# Interface mutations in an antibody Fv designed against a Bradyrhizobium DUF6894 domain-containing protein

Target sequence: MPRFHFDIHEDSRLIKDEDGQNFANVEGARKEAMLTGTSIAREAFVAGRADHVVVDVREDEQTPCLRISIRLEVQELAGDQPRTIA

Starting Fv: VH: QITLKESGPTLVKPTQTLTLTCTFSGFPLNTPGLGISWIRQPPGKALEWLASILRNGKTLNNPSLKSRLTVTKDTSKNQVVLTMTNMDPVDTATYYCARRLRLAAFVYKFDIWGQGTLVTVSS VL: DIQMTQSPSSLSTSVGDRVTITCRASQDIGYFLAWYQQKPGKAPKLLIYAANKLESGVASRFSGSGSGTDFTFTISSLQPEDVATYFCQQTLWSPWTFGQGTKLEIK

Predicted starting complex, target first:
């Protein structure tokens, strides 16, 4: 059973998953990456700590297999030009 | 019932190698996400994670101690063994083994701990 | 390494009082924090994981809150059996580091 690692980027900060977790295939790893990424993004976005969260999934320590990118954009509509929060 | 118990010498001299054994019962070390960890607490100081060993034999070591630590397991005896070389008086601490469970990426808990064993390093 | 700083270092209060202990991380750790109780001569006991999730079998008077760098542990109504040392642990960044503890006593 392959082992997958879920590295997190909160804006420019990289947090490596040294432990990893076994899944039967990439579909299981995708579901875990989505759950982990959305949970982290919700807390970080609401707290204003980050505007961009990425989960980089590696198979068997080094092989990249998928990336999930979650970005918050808030557009204020009272001005002439919208402001994008990345 | 789930138990972990540390055993080994309570007094070692500087430069000696410490060997501690964690004997566990009430659970198999074959559940995904489980590991056994070694954690120490010097008198009056914070707990310090030393190392973990997982079901598949993978080990994770605290980088500050990596050259001094070896963790092995004997699944047939329900044992995990810590070996720590070149002991120094600053290594005097209570040594615990604990079960570590990974629930999700970065969600870890040390849910069951042994009673601990005090190891004194002095000449 | 991420330093975990607890305050107060000790606390003495009365049965029935609300107890608040804080934990500050030197870096943002999201919600990846656990709280433990250790009674004298006993093994540590997990109370809370993921900042605010109560471990199974733990009394509901215990709770946790916070995210990022500032976390709070609360006992809503102190009981005599709650005399212990309490410590936090971050689980985000290896090596996983612990606070020094807060000793709780009854007046």
């Amino acid at each position: 059973m392959p082992r997958f690692h879920f590295d997190i980027h909160e804006d420019s900060r990289l947090i490596k998953d040294e432990d990893g977790q076994n899944f039967a295939n990439v579909e299981g790893a995708r579901k875990e990456a989505m759950l982990t990424g959305t949970s982290i993004a919700r807390e970080a976005f609401v707290a204003g700590r980050a505007d961009h969260v990425v989960v980089d999934v590696r198979e068997d320590e080094q092989t990249p297999c998928l990336r999930i990118s979650i970005r918050l954009e808030v557009q204020e509509l009272a001005g002439d030009q919208p402001r994008t929060i990345a | 019932q789930i138990t972990l118990k540390e055993s080994g010498p309570t007094l070692v001299k500087p430069t000696q190698t410490l060997t501690l054994t964690c004997t566990f019962s009430g659970f198999p070390l074959n559940t995904p996400g489980l590991g056994i960890s070694w954690i120490r607490q010097p008198p009056g100081k914070a707990l310090e994670w030393l190392a973990s060993i997982l079901r598949n034999g993978k080990t994770l070591n605290n980088p500050s101690l990596k050259s001094r630590l070896t963790v092995t397991k004997d699944t047939s005896k329900n044992q995990v063994v810590l070996t720590m070389t070149n002991m120094d008086p600053v290594d005097t601490a209570t040594y615990y083994c604990a079960r570590r469970l990974r629930l999700a990426a970065f969600v870890y808990k040390f849910d069951i701990w042994g009673q601990g064993t005090l190891v004194t390093v002095s000449s | 390494d991420i330093q975990m700083t607890q305050s107060p270092s000790s606390l003495s209060t009365s049965v029935g009082d609300r107890v608040t202990i804080t934990c500050r991380a030197s870096q943002d750790i999201g919600y990846f924090l656990a709280w433990y109780q250790q009674k004298p001569g006993k093994a540590p006991k997990l109370l809370i994981y993921a900042a605010n999730k109560l471990e199974s079998g733990v009394a509901s008077r215990f709770s946790g809150s916070g995210s990022g760098t500032d976390f709070t542990f609360t006992i809503s109504s102190l009981q005599p059996e709650d005399v212990a040392t309490y410590f936090c642990q971050q689980t985000l960044w290896s090596p996983w580091t612990f606070g020094q503890g807060t000793k709780l006593e009854i007046k």

The site comprised an acidic target loop (Asp17, Glu18, Asp19), neighbouring strands bearing Ile8, Glu10, Arg13 and Ile15, and a helical face running from Glu32 to Ala44. In the starting design, the heavy chain (HC) mainly covered the loop, while the light chain (LC) met the strands and helix. Antibody residues are labelled HC or LC and numbered sequentially along each chain; unlabelled residues belong to the target. All structures and outcomes were computed, and no binding was measured.

## The acidic loop and its surroundings

LC Q27W, in CDR-L1, was expected to leave affinity essentially unchanged. LC Gln27 had no persistent contact, whereas the tryptophan lay against Arg13, and elsewhere LC Ser94 gained a hydrogen bond to Glu18. Aromatic rings often pair well with arginine, but this pairing brought no evident benefit, and the starting design was retained.

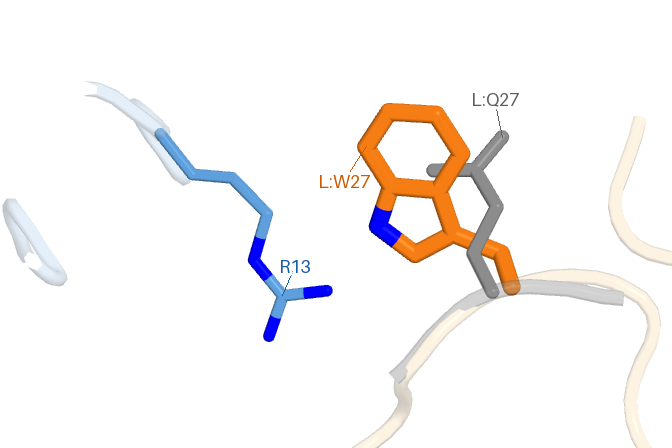
LC Q27W beside target Arg13, with the old side chain in gray, the new one in orange and the target residue in blue. In every panel, a dashed line is a polar contact in that particular model; the text follows the consensus of the predictions, so the two can differ.

HC Y108W, in CDR-H3, gave a poorer predicted binder. HC Tyr108 had rested against Asp19, and the tryptophan could not be placed reliably. The larger ring may have fitted badly beside the loop, although the uncertain structure left the cause open. The tyrosine was kept.

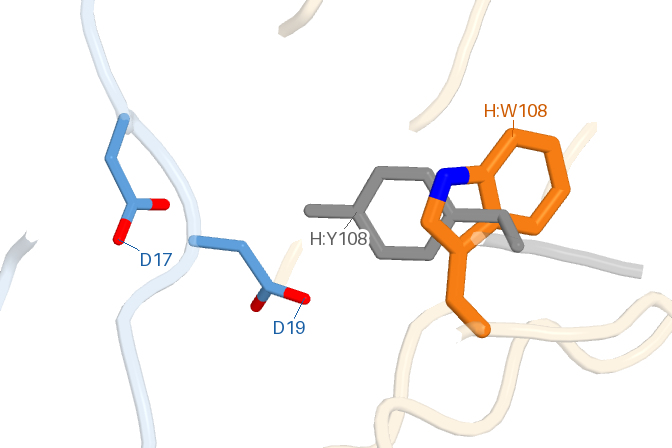
HC Y108W with target Asp17 and Asp19.

With HC P32D, in CDR-H1, the modelled interface improved. The proline had made no stable contact; the aspartate formed a salt bridge with Arg3 and settled against Asn22, hydrogen bonding to its backbone. LC Ser67, a framework residue, also gained a hydrogen bond to Glu43. A short acidic side chain appeared to suit this basic spot beside the acidic loop, and the variant became the best design so far.

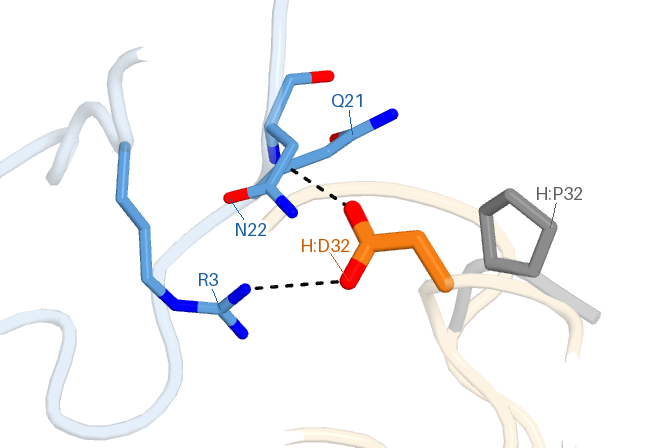
HC P32D with target Arg3, Gln21 and Asn22.

Combining HC Y108Q with LC D28K was expected to reduce affinity greatly. In the best design so far, HC Tyr108 lay against Asp19 and hydrogen bonded to it, while LC Asp28 in CDR-L1 made a backbone hydrogen bond with Arg13 and a salt bridge with Arg49. Neither replacement had a dependable position. Lysine might have eased repulsion from nearby Glu10, but would have put a positive charge beside the arginines, and glutamine removed an aromatic ring from the loop contact. These effects could not be separated, and the pair was discarded.

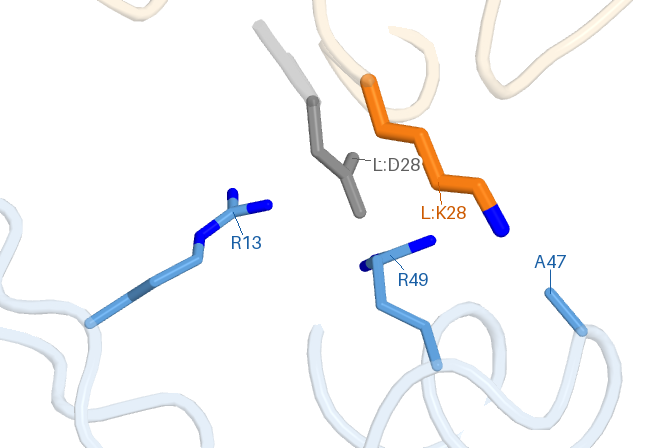
LC D28K with target Arg13, Ala47 and Arg49.

The variant carrying HC K58N and LC Y31Q was a poorer predicted binder. HC Lys58 in CDR-H2 had formed a salt bridge with Glu61 and a hydrogen bond to the Glu18 backbone, which the shorter, neutral asparagine lost. In CDR-L1, glutamine still touched Glu43 but gave up the tyrosine's hydrogen bond to Ser39 and its packing against Ile40. Either mutation could have been responsible, and neither was kept.

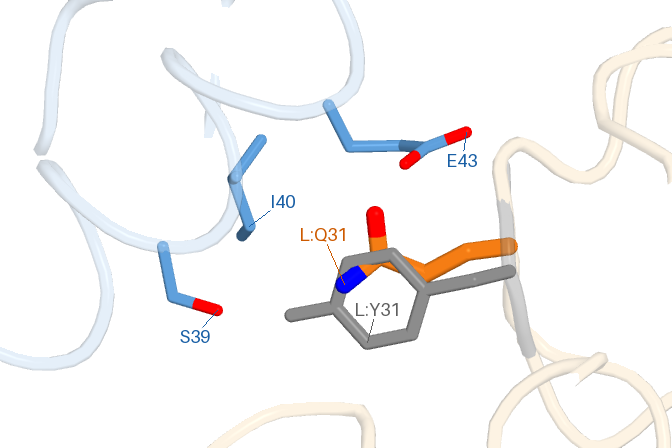
LC Y31Q with target Ser39, Ile40 and Glu43.

When HC R100Y was paired with LC Y31R, the modelled interface deteriorated. The salt bridge from HC Arg100 in CDR-H3 to Asp19 gave way to a glancing tyrosine contact, and HC Arg102 stopped packing against Asp19. LC Arg31 gained a salt bridge with Glu43 but lacked the former contacts with Ser39 and Ile40. The new charge pair apparently did not offset the combined losses, and the variant was set aside.

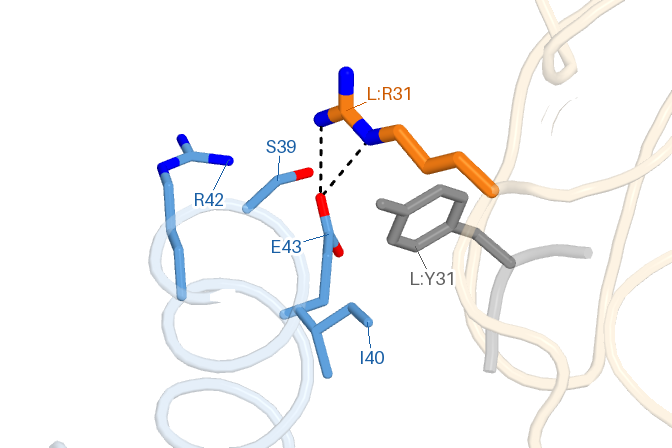
LC Y31R with target Ser39, Ile40, Arg42 and Glu43.

LC S94Y, in CDR-L3, was expected to reduce affinity. In the best design so far, LC Ser94 hydrogen bonded to Glu18, whereas the tyrosine found no lasting partner; the bond between LC Ser67 and Glu43 also disappeared. Tyrosine holds its hydroxyl much farther from the backbone, which probably prevented it from standing in for serine. Serine was retained.

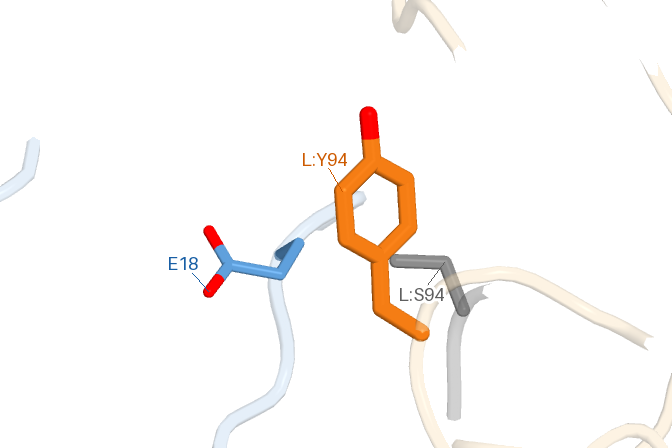
LC S94Y with target Glu18.

HC N56W, in CDR-H2, produced a comparable predicted binder and was not adopted. The asparagine had only grazed Arg3, and the tryptophan made fuller contact with it. As at LC position 27, laying an indole against a target arginine seemed to add little.

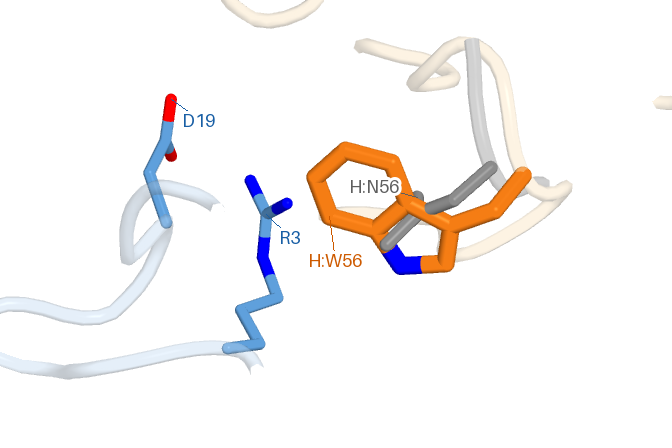
HC N56W with target Arg3 and Asp19.

With HC K58N and HC R102N together, the modelled interface deteriorated sharply. HC Arg102 in CDR-H3 had formed a salt bridge with Asp17 and stretched across Asp19 and Gly20, while HC Lys58 had engaged Glu61 and the Glu18 backbone. The placement of both asparagines was uncertain. Removing two positive charges facing an acidic surface was a plausible cause, though this variant could not apportion the effect. It was not carried forward.

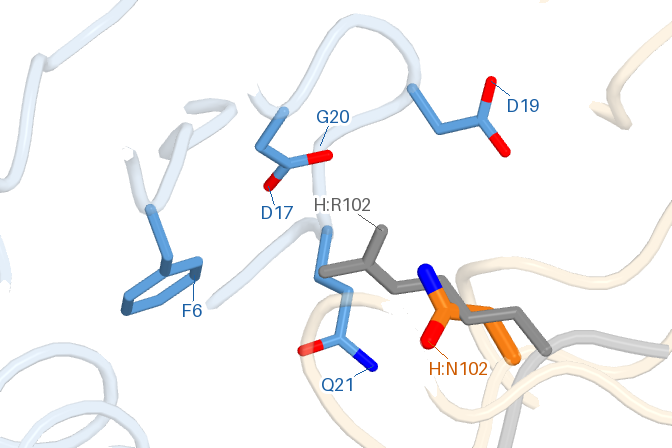
HC R102N with target Phe6, Asp17, Asp19, Gly20 and Gln21.

HC R102S alone gave a far poorer predicted binder and was rejected. The serine could not be positioned with confidence, and it had neither the charge to pair with Asp17 nor the length to span Asp19 and Gly20. Because HC Lys58 was still present, replacing this arginine was sufficient for a large predicted loss in this background.

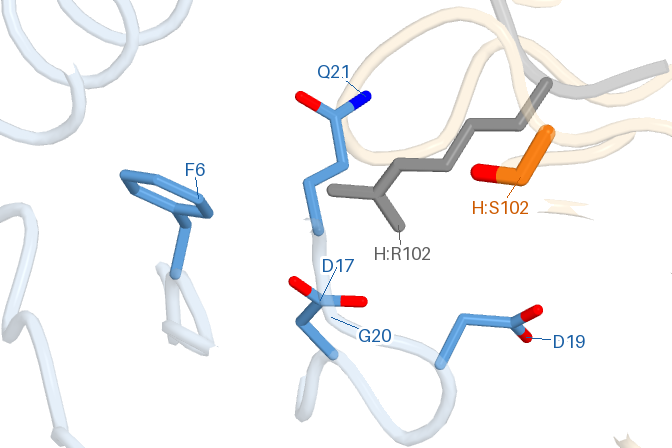
HC R102S with target Phe6, Asp17, Asp19, Gly20 and Gln21.

## The strands, helical face and adjoining loops

LC G30Y, in CDR-L1, was expected to enhance affinity greatly. The glycine had made only marginal contact with Arg49. The tyrosine hydrogen bonded to Glu10 and Arg13 on the strands, and packed against Glu10 and the helix residues Ile40 and Ala44. LC Gln27 gained a hydrogen bond to Arg13, while LC Tyr31 lost its bond to Ser39. Tyrosine probably suited this junction because its ring could cover nonpolar helix surface while its hydroxyl reached polar strand residues. The variant, which also carried HC P32D, became the best design so far.

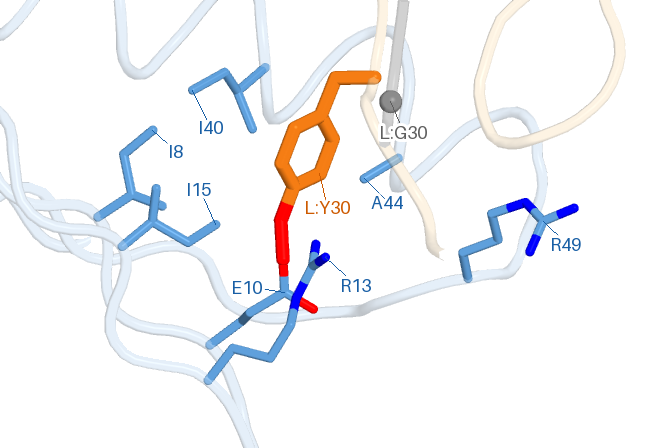
LC G30Y with target Ile8, Glu10, Arg13, Ile15, Ile40, Ala44 and Arg49.

In this background, HC R102Y yielded a poorer predicted binder. The tyrosine lay along Asp17, Asp19, Gly20 and Gln21, but offered Asp17 a hydrogen bond in place of the salt bridge. HC Ala105 also lost its backbone hydrogen bond to Glu32 and its contact with Thr36. Broad coverage by a neutral ring did not appear to substitute for a positive charge, and the arginine stayed.

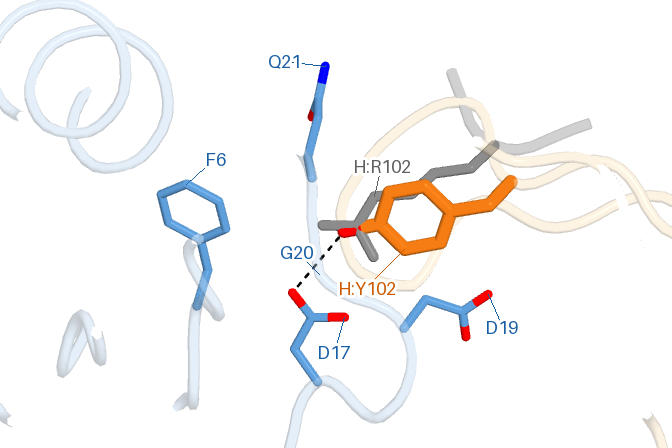
HC R102Y with target Phe6, Asp17, Asp19, Gly20 and Gln21.

After HC N56S, the modelled interface was about as favorable as before. The faint contact with Arg3 vanished, and HC Phe106 picked up a contact with Phe6. Since neither serine nor tryptophan had made an appreciable difference, HC position 56 seemed to contribute little, and asparagine was left in place.

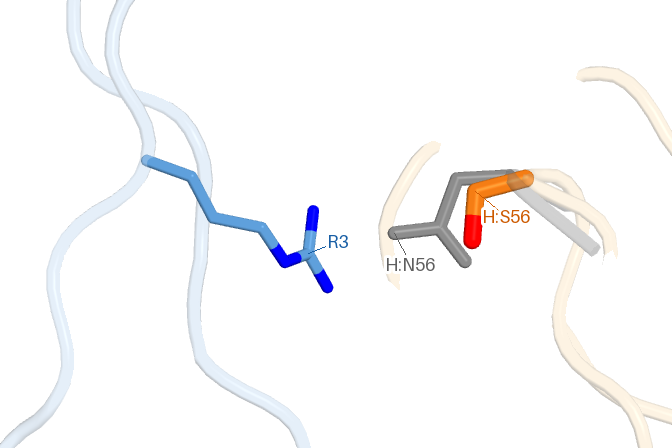
HC N56S with target Arg3.

HC A105I, in CDR-H3, was expected to have little effect on affinity. The alanine had touched Phe6 and Thr36 and hydrogen bonded to Glu32 through its backbone. Isoleucine packed against all of these residues but lacked the hydrogen bond, so the added nonpolar contact may simply have balanced the loss. The mutation was not retained.

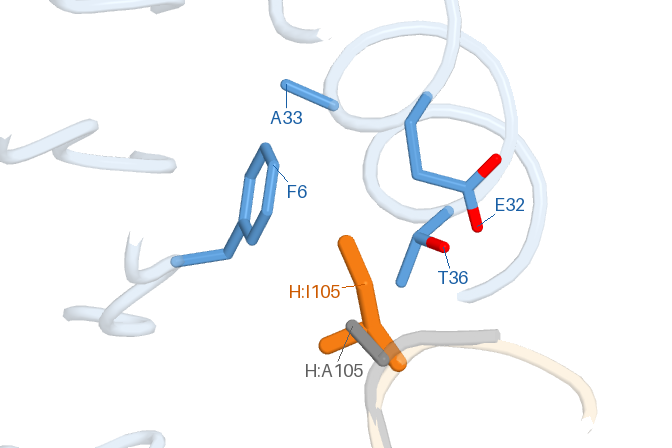
HC A105I with target Phe6, Glu32, Ala33 and Thr36.

HC R55S together with HC A105P gave a better predicted binder. Neither arginine nor serine at HC position 55, in CDR-H2, made sustained contact with the target. HC Pro105 sat against Phe6, Glu32 and Thr36 without the backbone hydrogen bond, much as isoleucine had, so the contacts did not explain the gain. Proline may have stiffened CDR-H3 in a suitable shape, or the serine may have acted indirectly, but neither was tested alone. Both were carried forward in the best design so far.

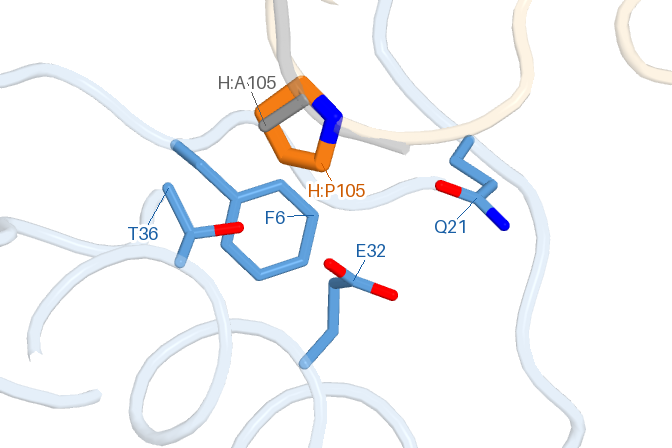
HC A105P with target Phe6, Gln21, Glu32 and Thr36.

## The heavy-chain side of the interface

HC R100H left predicted affinity roughly where it was. Histidine lost the arginine's salt bridge with Asp19, and HC Arg102 no longer lay against that residue, but HC Tyr108 gained a hydrogen bond to it. This exchange may have compensated, suggesting that the salt bridge was dispensable in this background. The mutation was not taken forward.

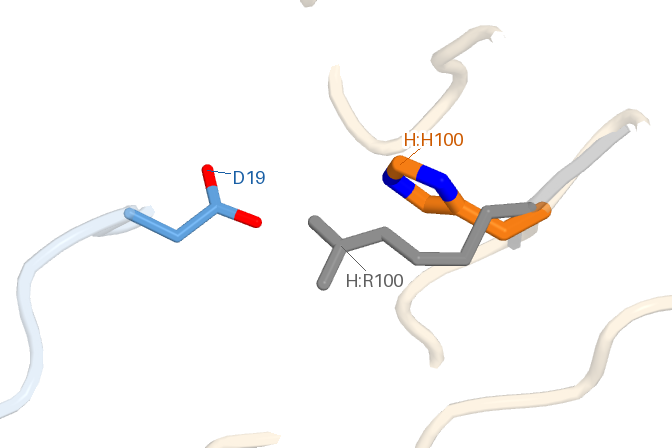
HC R100H with target Asp19.

The CDR-H1 mutation HC T31N gave neither a better nor a poorer predicted binder and was not kept. Although adjacent to HC Asp32, this position did not engage the target consistently as either threonine or asparagine, in keeping with its tolerance of a swap between small polar residues.

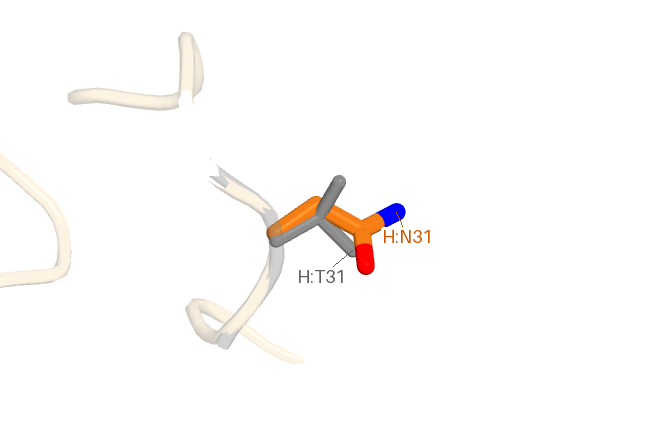
HC T31N, with no target residue near enough to be drawn.

With HC R102G, the modelled interface deteriorated. Glycine lost the salt bridge with Asp17, the packing across Asp19 and Gly20, and a hydrogen bond to the Gly20 backbone; LC Gln27 also lost its bond to Arg13. The penalty was smaller than for serine, possibly because the intervening mutations helped to hold the complex together, but the different backgrounds prevented a direct comparison. Arginine was retained.

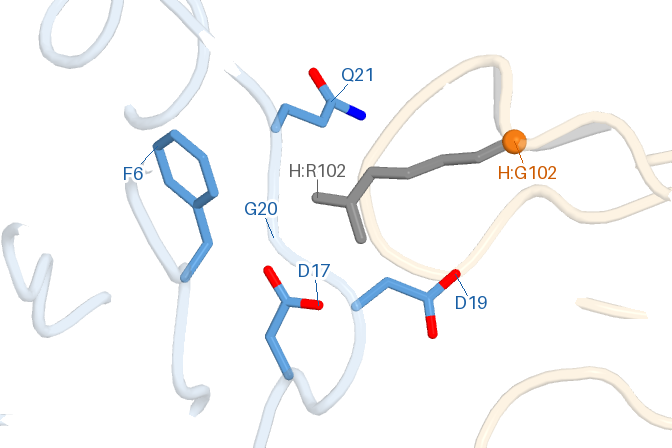
HC R102G with target Phe6, Asp17, Asp19, Gly20 and Gln21.

## The interface as a whole

The best design overall carried HC P32D, HC R55S, HC A105P and LC G30Y. It was a far better predicted binder than the starting Fv, and its interface was modelled with confidence.

Final Fv: VH: QITLKESGPTLVKPTQTLTLTCTFSGFPLNTDGLGISWIRQPPGKALEWLASILSNGKTLNNPSLKSRLTVTKDTSKNQVVLTMTNMDPVDTATYYCARRLRLAPFVYKFDIWGQGTLVTVSS VL: DIQMTQSPSSLSTSVGDRVTITCRASQDIYYFLAWYQQKPGKAPKLLIYAANKLESGVASRFSGSGSGTDFTFTISSLQPEDVATYFCQQTLWSPWTFGQGTKLEIK

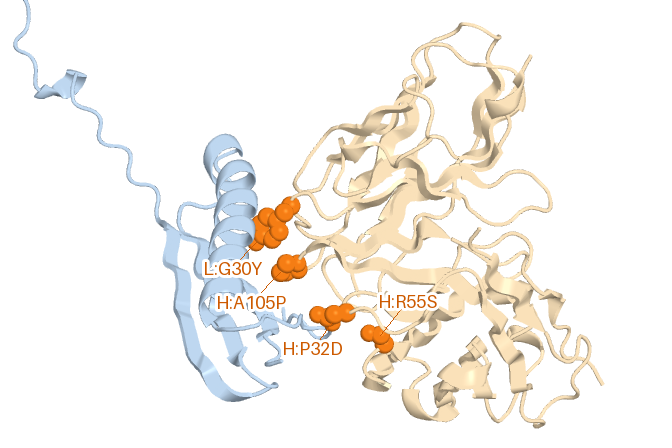
The final complex, with the target in pale blue, the Fv in pale orange and side chains that differ from the start as orange spheres.

At the acidic loop, the predictions favored a long, positively charged side chain at HC position 102, where every replacement of arginine fared worse. They also favored aspartate at HC position 32, facing Arg3, and tyrosine at LC position 30, bridging Glu10 and the Ile40–Ala44 surface. HC Ser55 and HC Pro105 were favored as a pair. HC Phe106, LC Leu92 and LC Trp93 surrounded Ile15, and LC Phe32 covered Ile40, although these nonpolar contacts were never tested by mutation.

The predictions further supported keeping tyrosine at HC position 108 and serine at LC position 94, and avoiding the bulkier replacements tried there. Support for HC Lys58 near Glu61, LC Asp28 near Arg49 and LC Tyr31 on the helix came only from paired mutations. Adding tryptophan against Arg3 or Arg13 offered no clear advantage. Overall, the predictions favored a binder that matched local charges and covered the junction of strands and helix with aromatic side chains, and they argued most consistently against removing the positive charge facing Asp17.